# Design review: a minibinder against a Microvirga integral membrane protein

The target is an integral membrane protein from Microvirga.

Target sequence: MTLSLALAFFLAATLGADAAPAKSKTTPRAGQLAQTVTVSGECTRLVQAGQPVAGCKNILVNTNYSTGVSGYWFMTGNSIVSFAGDGARRLEQASGHVIQSIERVFLTDTAKPAQEEDATEETAIGFCRFSDMTERGSTIECVAHTRAGLYEGAFVTDGNPPKLDTFQLGR

Starting binder: MSAAARRRRRRKRRLIRAILEELREVDRRGSSSSSSSDDEDAAIAQLAFLLSALWELMSPNPSEETLDSIERFLRRFRRRR

Folding the sequences together gives this model.
Amino acid sequence: MTLSLALAFFLAATLGADAAPAKSKTTPRAGQLAQTVTVSGECTRLVQAGQPVAGCKNILVNTNYSTGVSGYWFMTGNSIVSFAGDGARRLEQASGHVIQSIERVFLTDTAKPAQEEDATEETAIGFCRFSDMTERGSTIECVAHTRAGLYEGAFVTDGNPPKLDTFQLGR
Amino acid sequence: MSAAARRRRRRKRRLIRAILEELREVDRRGSSSSSSSDDEDAAIAQLAFLLSALWELMSPNPSEETLDSIERFLRRFRRRR
């Protein structure tokens, strides 16, 4: 369970109170599972290696693996930034916000024909801070310092129910 | 690096390129402003898969089973086109 999934499910769906069926319709098989939470709202900030970027899309994806890895994806028409860390490493604040450590940033160029060097990975020191993603106006805010510069992302949810999907990615 | 490791690296890069191509297609379709909820759910599920698979491919040592699963999923998406 990732912190983002756990937070959304903990606050809104404690102990399986999220009665909505998972989008995955199949029984998971043994192996690696990826669980995703897709949230609509407004991307209010995206910084790539120290440069504010325009065109951040109003959809955020949180991916969570059975290995414990959790990532938060911010997208534009020509790039994707993912803030990733160990989803089990979290601090719950008295306000109900959760802080998850971020240890890596992935930057992917999606605007040009696919090339073998269109995706890069940077070691990072940072965190994402978030609250119940099902509450209108809740925020997801990520910051990460890398050798290539500062990465930031900020997203405000609109209160629409998140879309949940599960994918079997191996055994 | 062994020959098997070189083959795996080439396979990873090929799959990453395929995912990036599909992400461009998902973005292009989203630009055409569909309002159907079934079309939106399908696009969201495809996006979620592509990002999940991309993350796994960028990790240092995805298993052969993981690579196989991603490749099978990608083939299904392409057939639906």

Nothing here rests on measurement: every structure and every outcome is a computed prediction.

## Helices 2 and 3 along the target's C-terminal stretch

The first variant makes the replacement F49Y in binder helix 2, where phenylalanine rests against target F167 and L169. Carrying it, the binder is predicted to bind less well than the starting design, which remains the running best. Tyrosine keeps both neighbours, so the likely cost is a polar hydroxyl beside a hydrophobic patch.

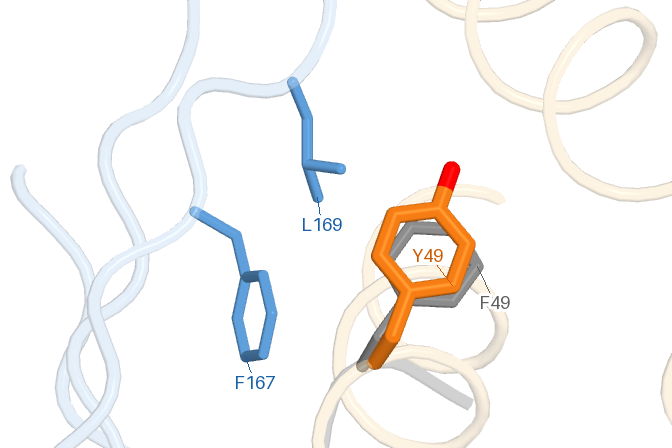
F49Y beside target F167 and L169, with the old side chain in gray, the new one in orange and target residues in blue. Each close-up shows one of several predicted models, with close polar atoms joined by dashes; a bond that most other predictions lack is treated as absent in the text.

Next come A45S in helix 2 and S69A in helix 3. Binder A45 only grazes target D165 and F167, while S69 touches target L169 and hydrogen-bonds to the backbone of G170. With this pair, predicted binding goes up, and both replacements enter the running best. S45 hydrogen-bonds to target K163 and D165, and A69 keeps only the L169 contact. A small hydroxyl reaching charged neighbours plausibly explains the gain, although neither replacement is tested alone.

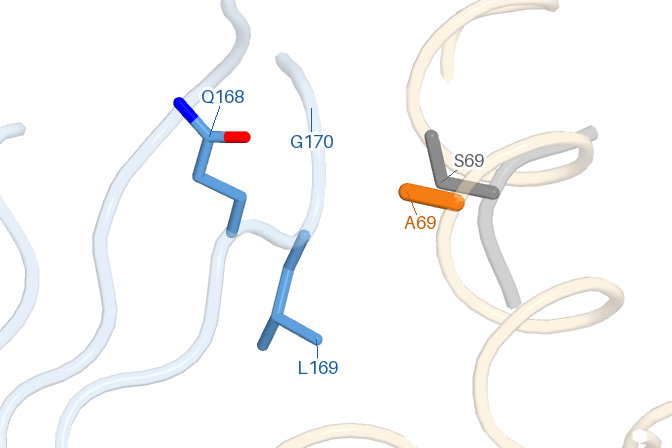
S69A with target Q168, L169 and G170.

Another variant combines L47R and A53P in helix 2 with E65P in helix 3. Binder L47 lies against target I59 and M75, A53 has no lasting partner, and E65 touches target G170. The predicted outcome, against the running best, is a large loss. The binder cannot be placed reliably, so its new contacts are unknown. A charge in a hydrophobic site or prolines within helices could each be responsible.

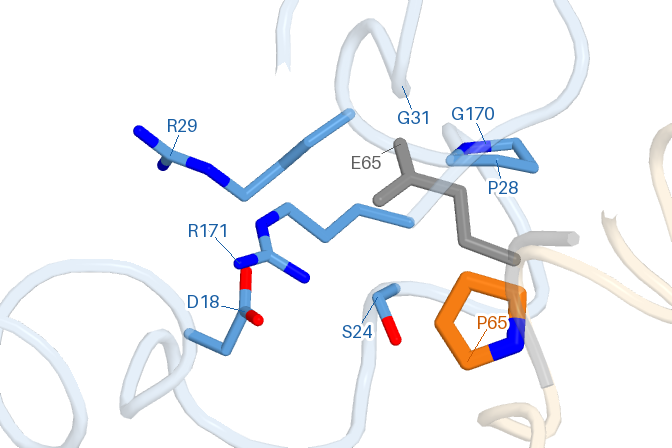
E65P overlaid on the earlier design's pose, near target residues including R29, G170 and R171.

## Helices 1 and 2 and the polar margins

D27A in helix 1 is paired with D41W in helix 2. Binder D27 forms a salt bridge with target K57, and D41 sits against target K163. In the predictions, the pair appears to compromise binding severely and is dropped. A27 touches target G77, and W41 stays by K163. Alanine may offer too little packing in exchange for the salt bridge, or bulky tryptophan may suit the lysine less than an acid does.

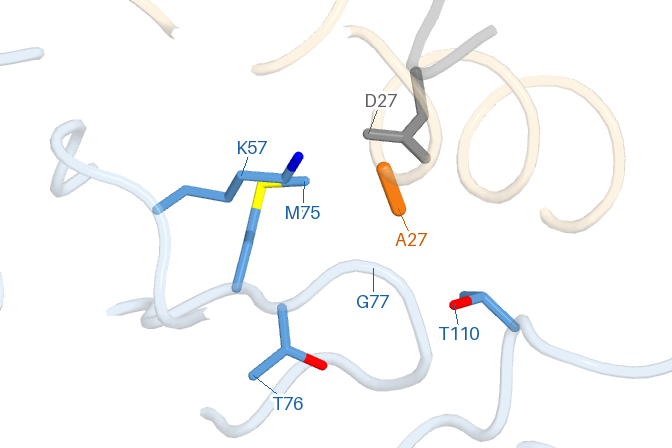
D27A among target K57, M75, T76, G77 and T110.

The next replacements are R24K in helix 1 and F49W. Binder R24 contacts target T110 and hydrogen-bonds to the K112 backbone, while F49 lies on target F167 and L169. With the running best as the baseline, this variant lowers predicted affinity. K24 bonds to the backbone of T110 instead, and W49 keeps the same partners. Lysine may be a poor substitute for arginine's branched donor group, or the larger ring may fit less well; the effects cannot be separated.

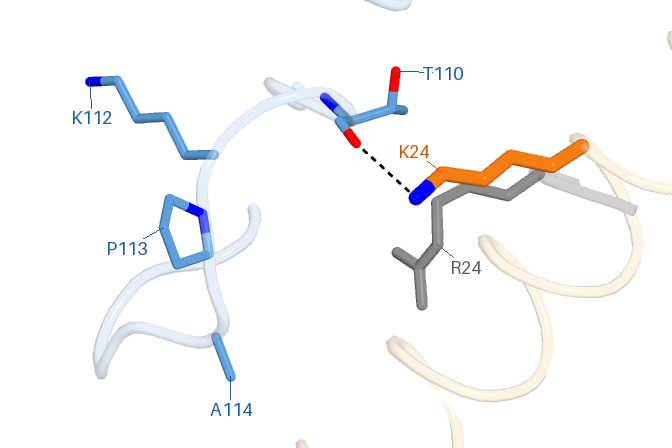
R24K beside target T110, K112, P113 and A114.

L23I in helix 1 arrives with S63Y in a loop and E65D in helix 3. Binder L23 brushes target I80, S63 hydrogen-bonds to the target R171 backbone, and E65 touches target G170. Carrying all three, the binder is essentially unchanged in predicted binding, and none is kept. I23 settles against I80, Y63 meets target R29 and Q32, and D65 bonds to Q32 and the R171 backbone. These added contacts bring no evident net benefit.

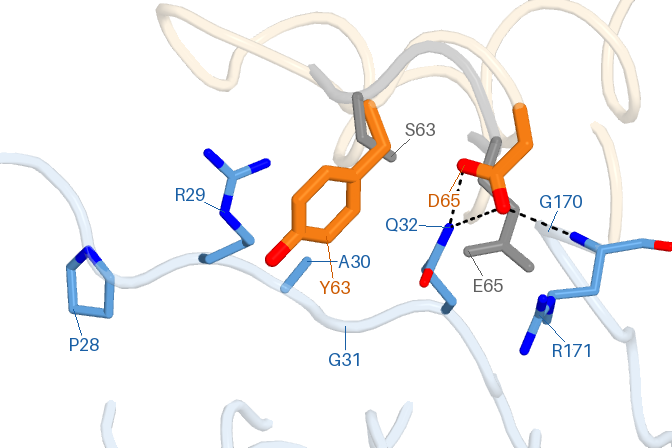
E65D and S63Y with target P28 through Q32, G170 and R171.

S45D is then combined with F49Y. Binder S45 hydrogen-bonds to target K163 and D165, a helical turn from where F49 meets target F167 and L169. Here predicted binding goes down sharply, and no dependable bound arrangement emerges. F49Y was already unfavourable alone in the starting design, and an aspartate facing target D165 probably adds charge repulsion.

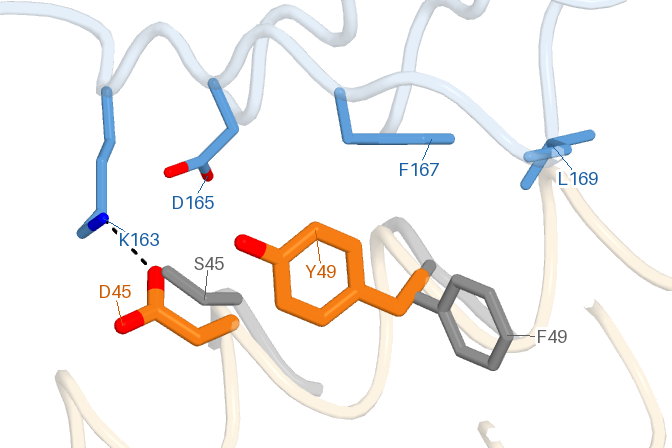
S45D and F49Y with target K163, D165, F167 and L169.

## The target's strands and the neighbouring loop

D27L changes only the helix 1 aspartate that pairs with target K57. The computed outcome, compared with the running best, is a gain, and the replacement is carried forward. L27 reaches target M75 and I80 while its backbone hydrogen-bonds to K57. The salt bridge is thus dispensable in the model, probably because leucine covers hydrophobic surface that the shorter alanine did not reach.

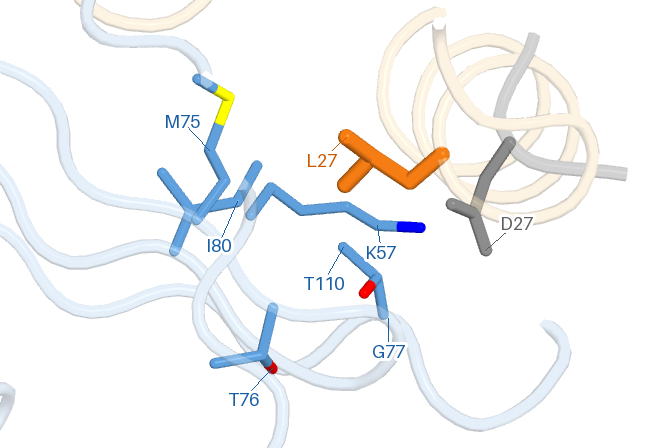
D27L with target residues including K57, M75 and I80.

L20I in helix 1 comes with W55G and E56A in helix 2. Binder L20 touches target T108 and A114; W55 spreads over target Y65, V69, W73, A84 and F106; and E56 bonds to target Q32 and touches L169. The trio appears to boost modelled binding and joins the running best. I20 adds target D118, whereas G55 and A56 make only glancing contact. Elsewhere, binder R24 gains hydrogen bonds to the target backbone at T110 and K112, and binder L54 meets target W73. The contacts do not readily explain a gain despite so much lost tryptophan packing. Smaller side chains may let the helices seat differently, but no single replacement can take the credit.

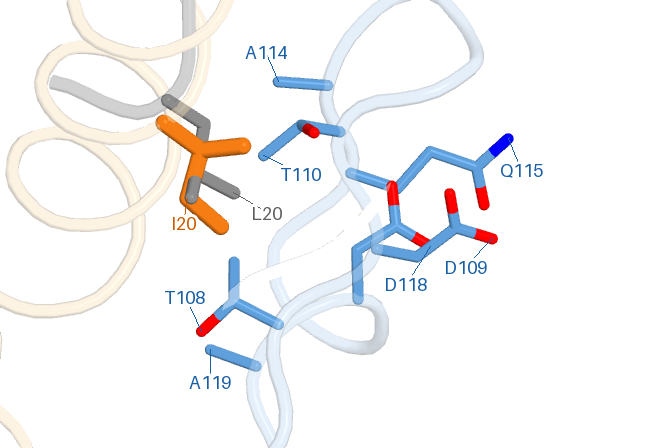
L20I with target residues including T108, A114 and D118.

R24M and L51F follow. Binder R24 lies along target T110, K112 and P113, bonding to that loop's backbone, and L51 in helix 2 nestles among target V61, W73, M75 and I80. Relative to the running best, the pair lowers predicted affinity. M24 touches target N78, I80 and T110 without those hydrogen bonds, while F51 has the same partners as leucine. Losing arginine is a plausible cost, consistent with the R24K variant, though crowding by phenylalanine could also contribute.

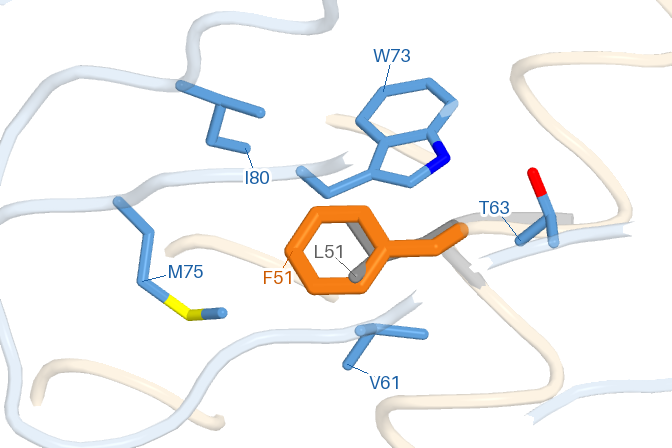
L51F among target V61, T63, W73, M75 and I80.

## The periphery of the interface

One variant joins D41E in helix 2, S59Q in a loop and F73Q in helix 3. Binder D41 touches target K163, S59 has no consistent contact, and F73 rests on target F167. With these replacements, the binder is about level with the running best in predicted binding, so they are left behind. E41 stays by K163, Q59 hydrogen-bonds to target Q32 and T67, and Q73 bonds to the target Q168 backbone. The new polar contacts may simply offset the lost aromatic packing.

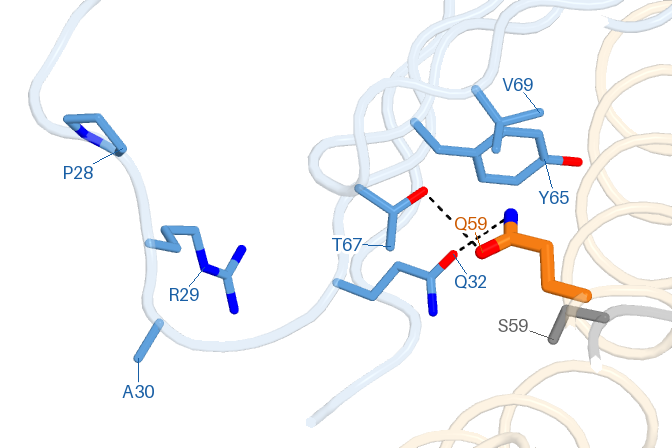
S59Q with target residues including Q32, T67 and V69.

K12R alters a helix 1 lysine with no persistent target contact. Predicted binding stays put, and lysine is retained. Arginine finds no partner either, so the position is probably too remote for this exchange to matter.

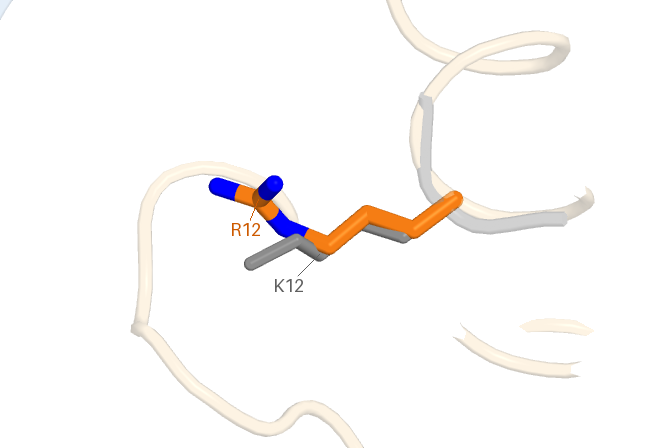
K12R, with no target residue close enough to be drawn.

I16L in helix 1 is tried with S59Q. Binder I16 skims target E116 and A119, and S59 has no regular partner. The predicted outcome against the running best is a wash, and neither is adopted. L16 leans on E116, but Q59 now scarcely reaches target Q32, which suggests that its earlier hydrogen bonds depend on context.

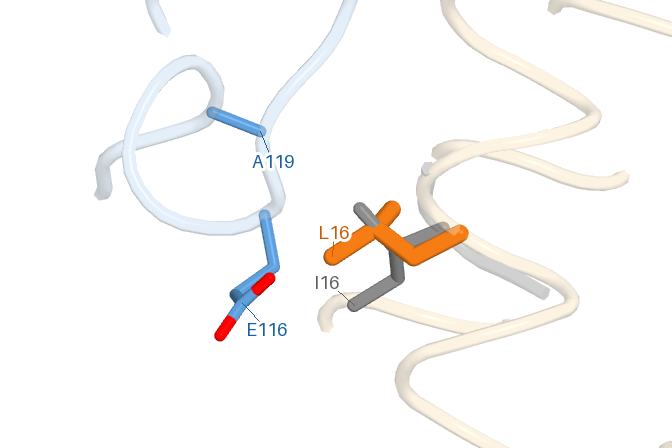
I16L near target E116 and A119.

## The contact face of helix 2

L23F in helix 1 accompanies I44K and S45P in helix 2. Binder L23 contacts target I80, I44 lies against target T38 and K163, and S45 bonds to target K163 and D165. This combination appears to compromise predicted binding and is set aside. F23 adds target M75, but K44 hardly meets T38, and P45 touches K163 without serine's hydrogen bonds. Those lost bonds, a positive charge near K163 and proline's backbone constraints are all possible causes.

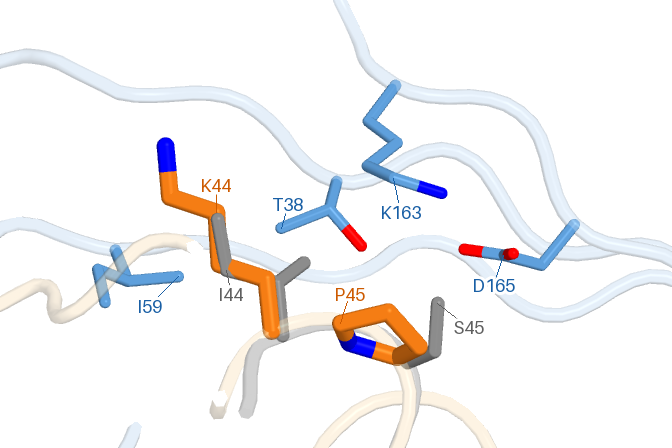
S45P and I44K with target T38, I59, K163 and D165.

S52A removes the hydroxyl from a helix 2 serine that rests against target Y65 and bonds to it through the binder backbone. The replacement keeps predicted affinity at the level of the running best and is not carried forward. A52 loses the packing but preserves the backbone bond, suggesting that the hydroxyl contributes little.

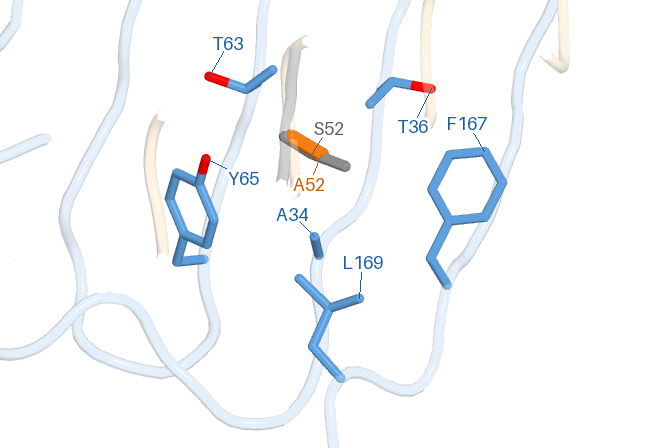
S52A with target residues including T36, T63 and Y65.

## The whole interface

The best design overall carries L20I, D27L, A45S, W55G, E56A and S69A. It is predicted to bind far better than the starting design, with a confidently modelled interface.

Final binder: MSAAARRRRRRKRRLIRAIIEELREVLRRGSSSSSSSDDEDAAISQLAFLLSALGALMSPNPSEETLDAIERFLRRFRRRR

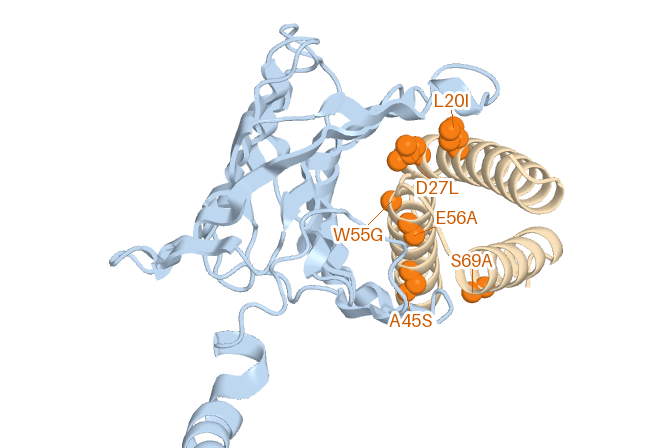
The final complex, with the target in pale blue, the binder in pale orange and side chains that differ from the start as orange spheres.

The predictions favour a hydrophobic face laid across the target's strands. The clearest evidence is for leucine at binder position 27, against target M75 and I80, alongside binder L23, L47, L51 and L54. Binder I20 covers target T108 and A114, and binder I44 meets target T38. At position 49, facing target F167 and L169, phenylalanine is preferred to tyrosine and possibly to tryptophan.

Around that face, the favoured polar residues are serine at binder position 45, for target K163 and D165, and arginine at 24, for the target backbone at T110 and K112. Small residues are accommodated at 55 and 56. These readings all come from combined replacements, whereas serine and alanine at 52 fare alike in a direct comparison.

The predictions argue against tyrosine at binder position 49 and, less directly, against charges at 44 or 47, an acid at 45, prolines within helices and the pairing of D27A with D41W. Extra contacts from binder loop positions 59 and 63 bring no predicted advantage in the combinations tried.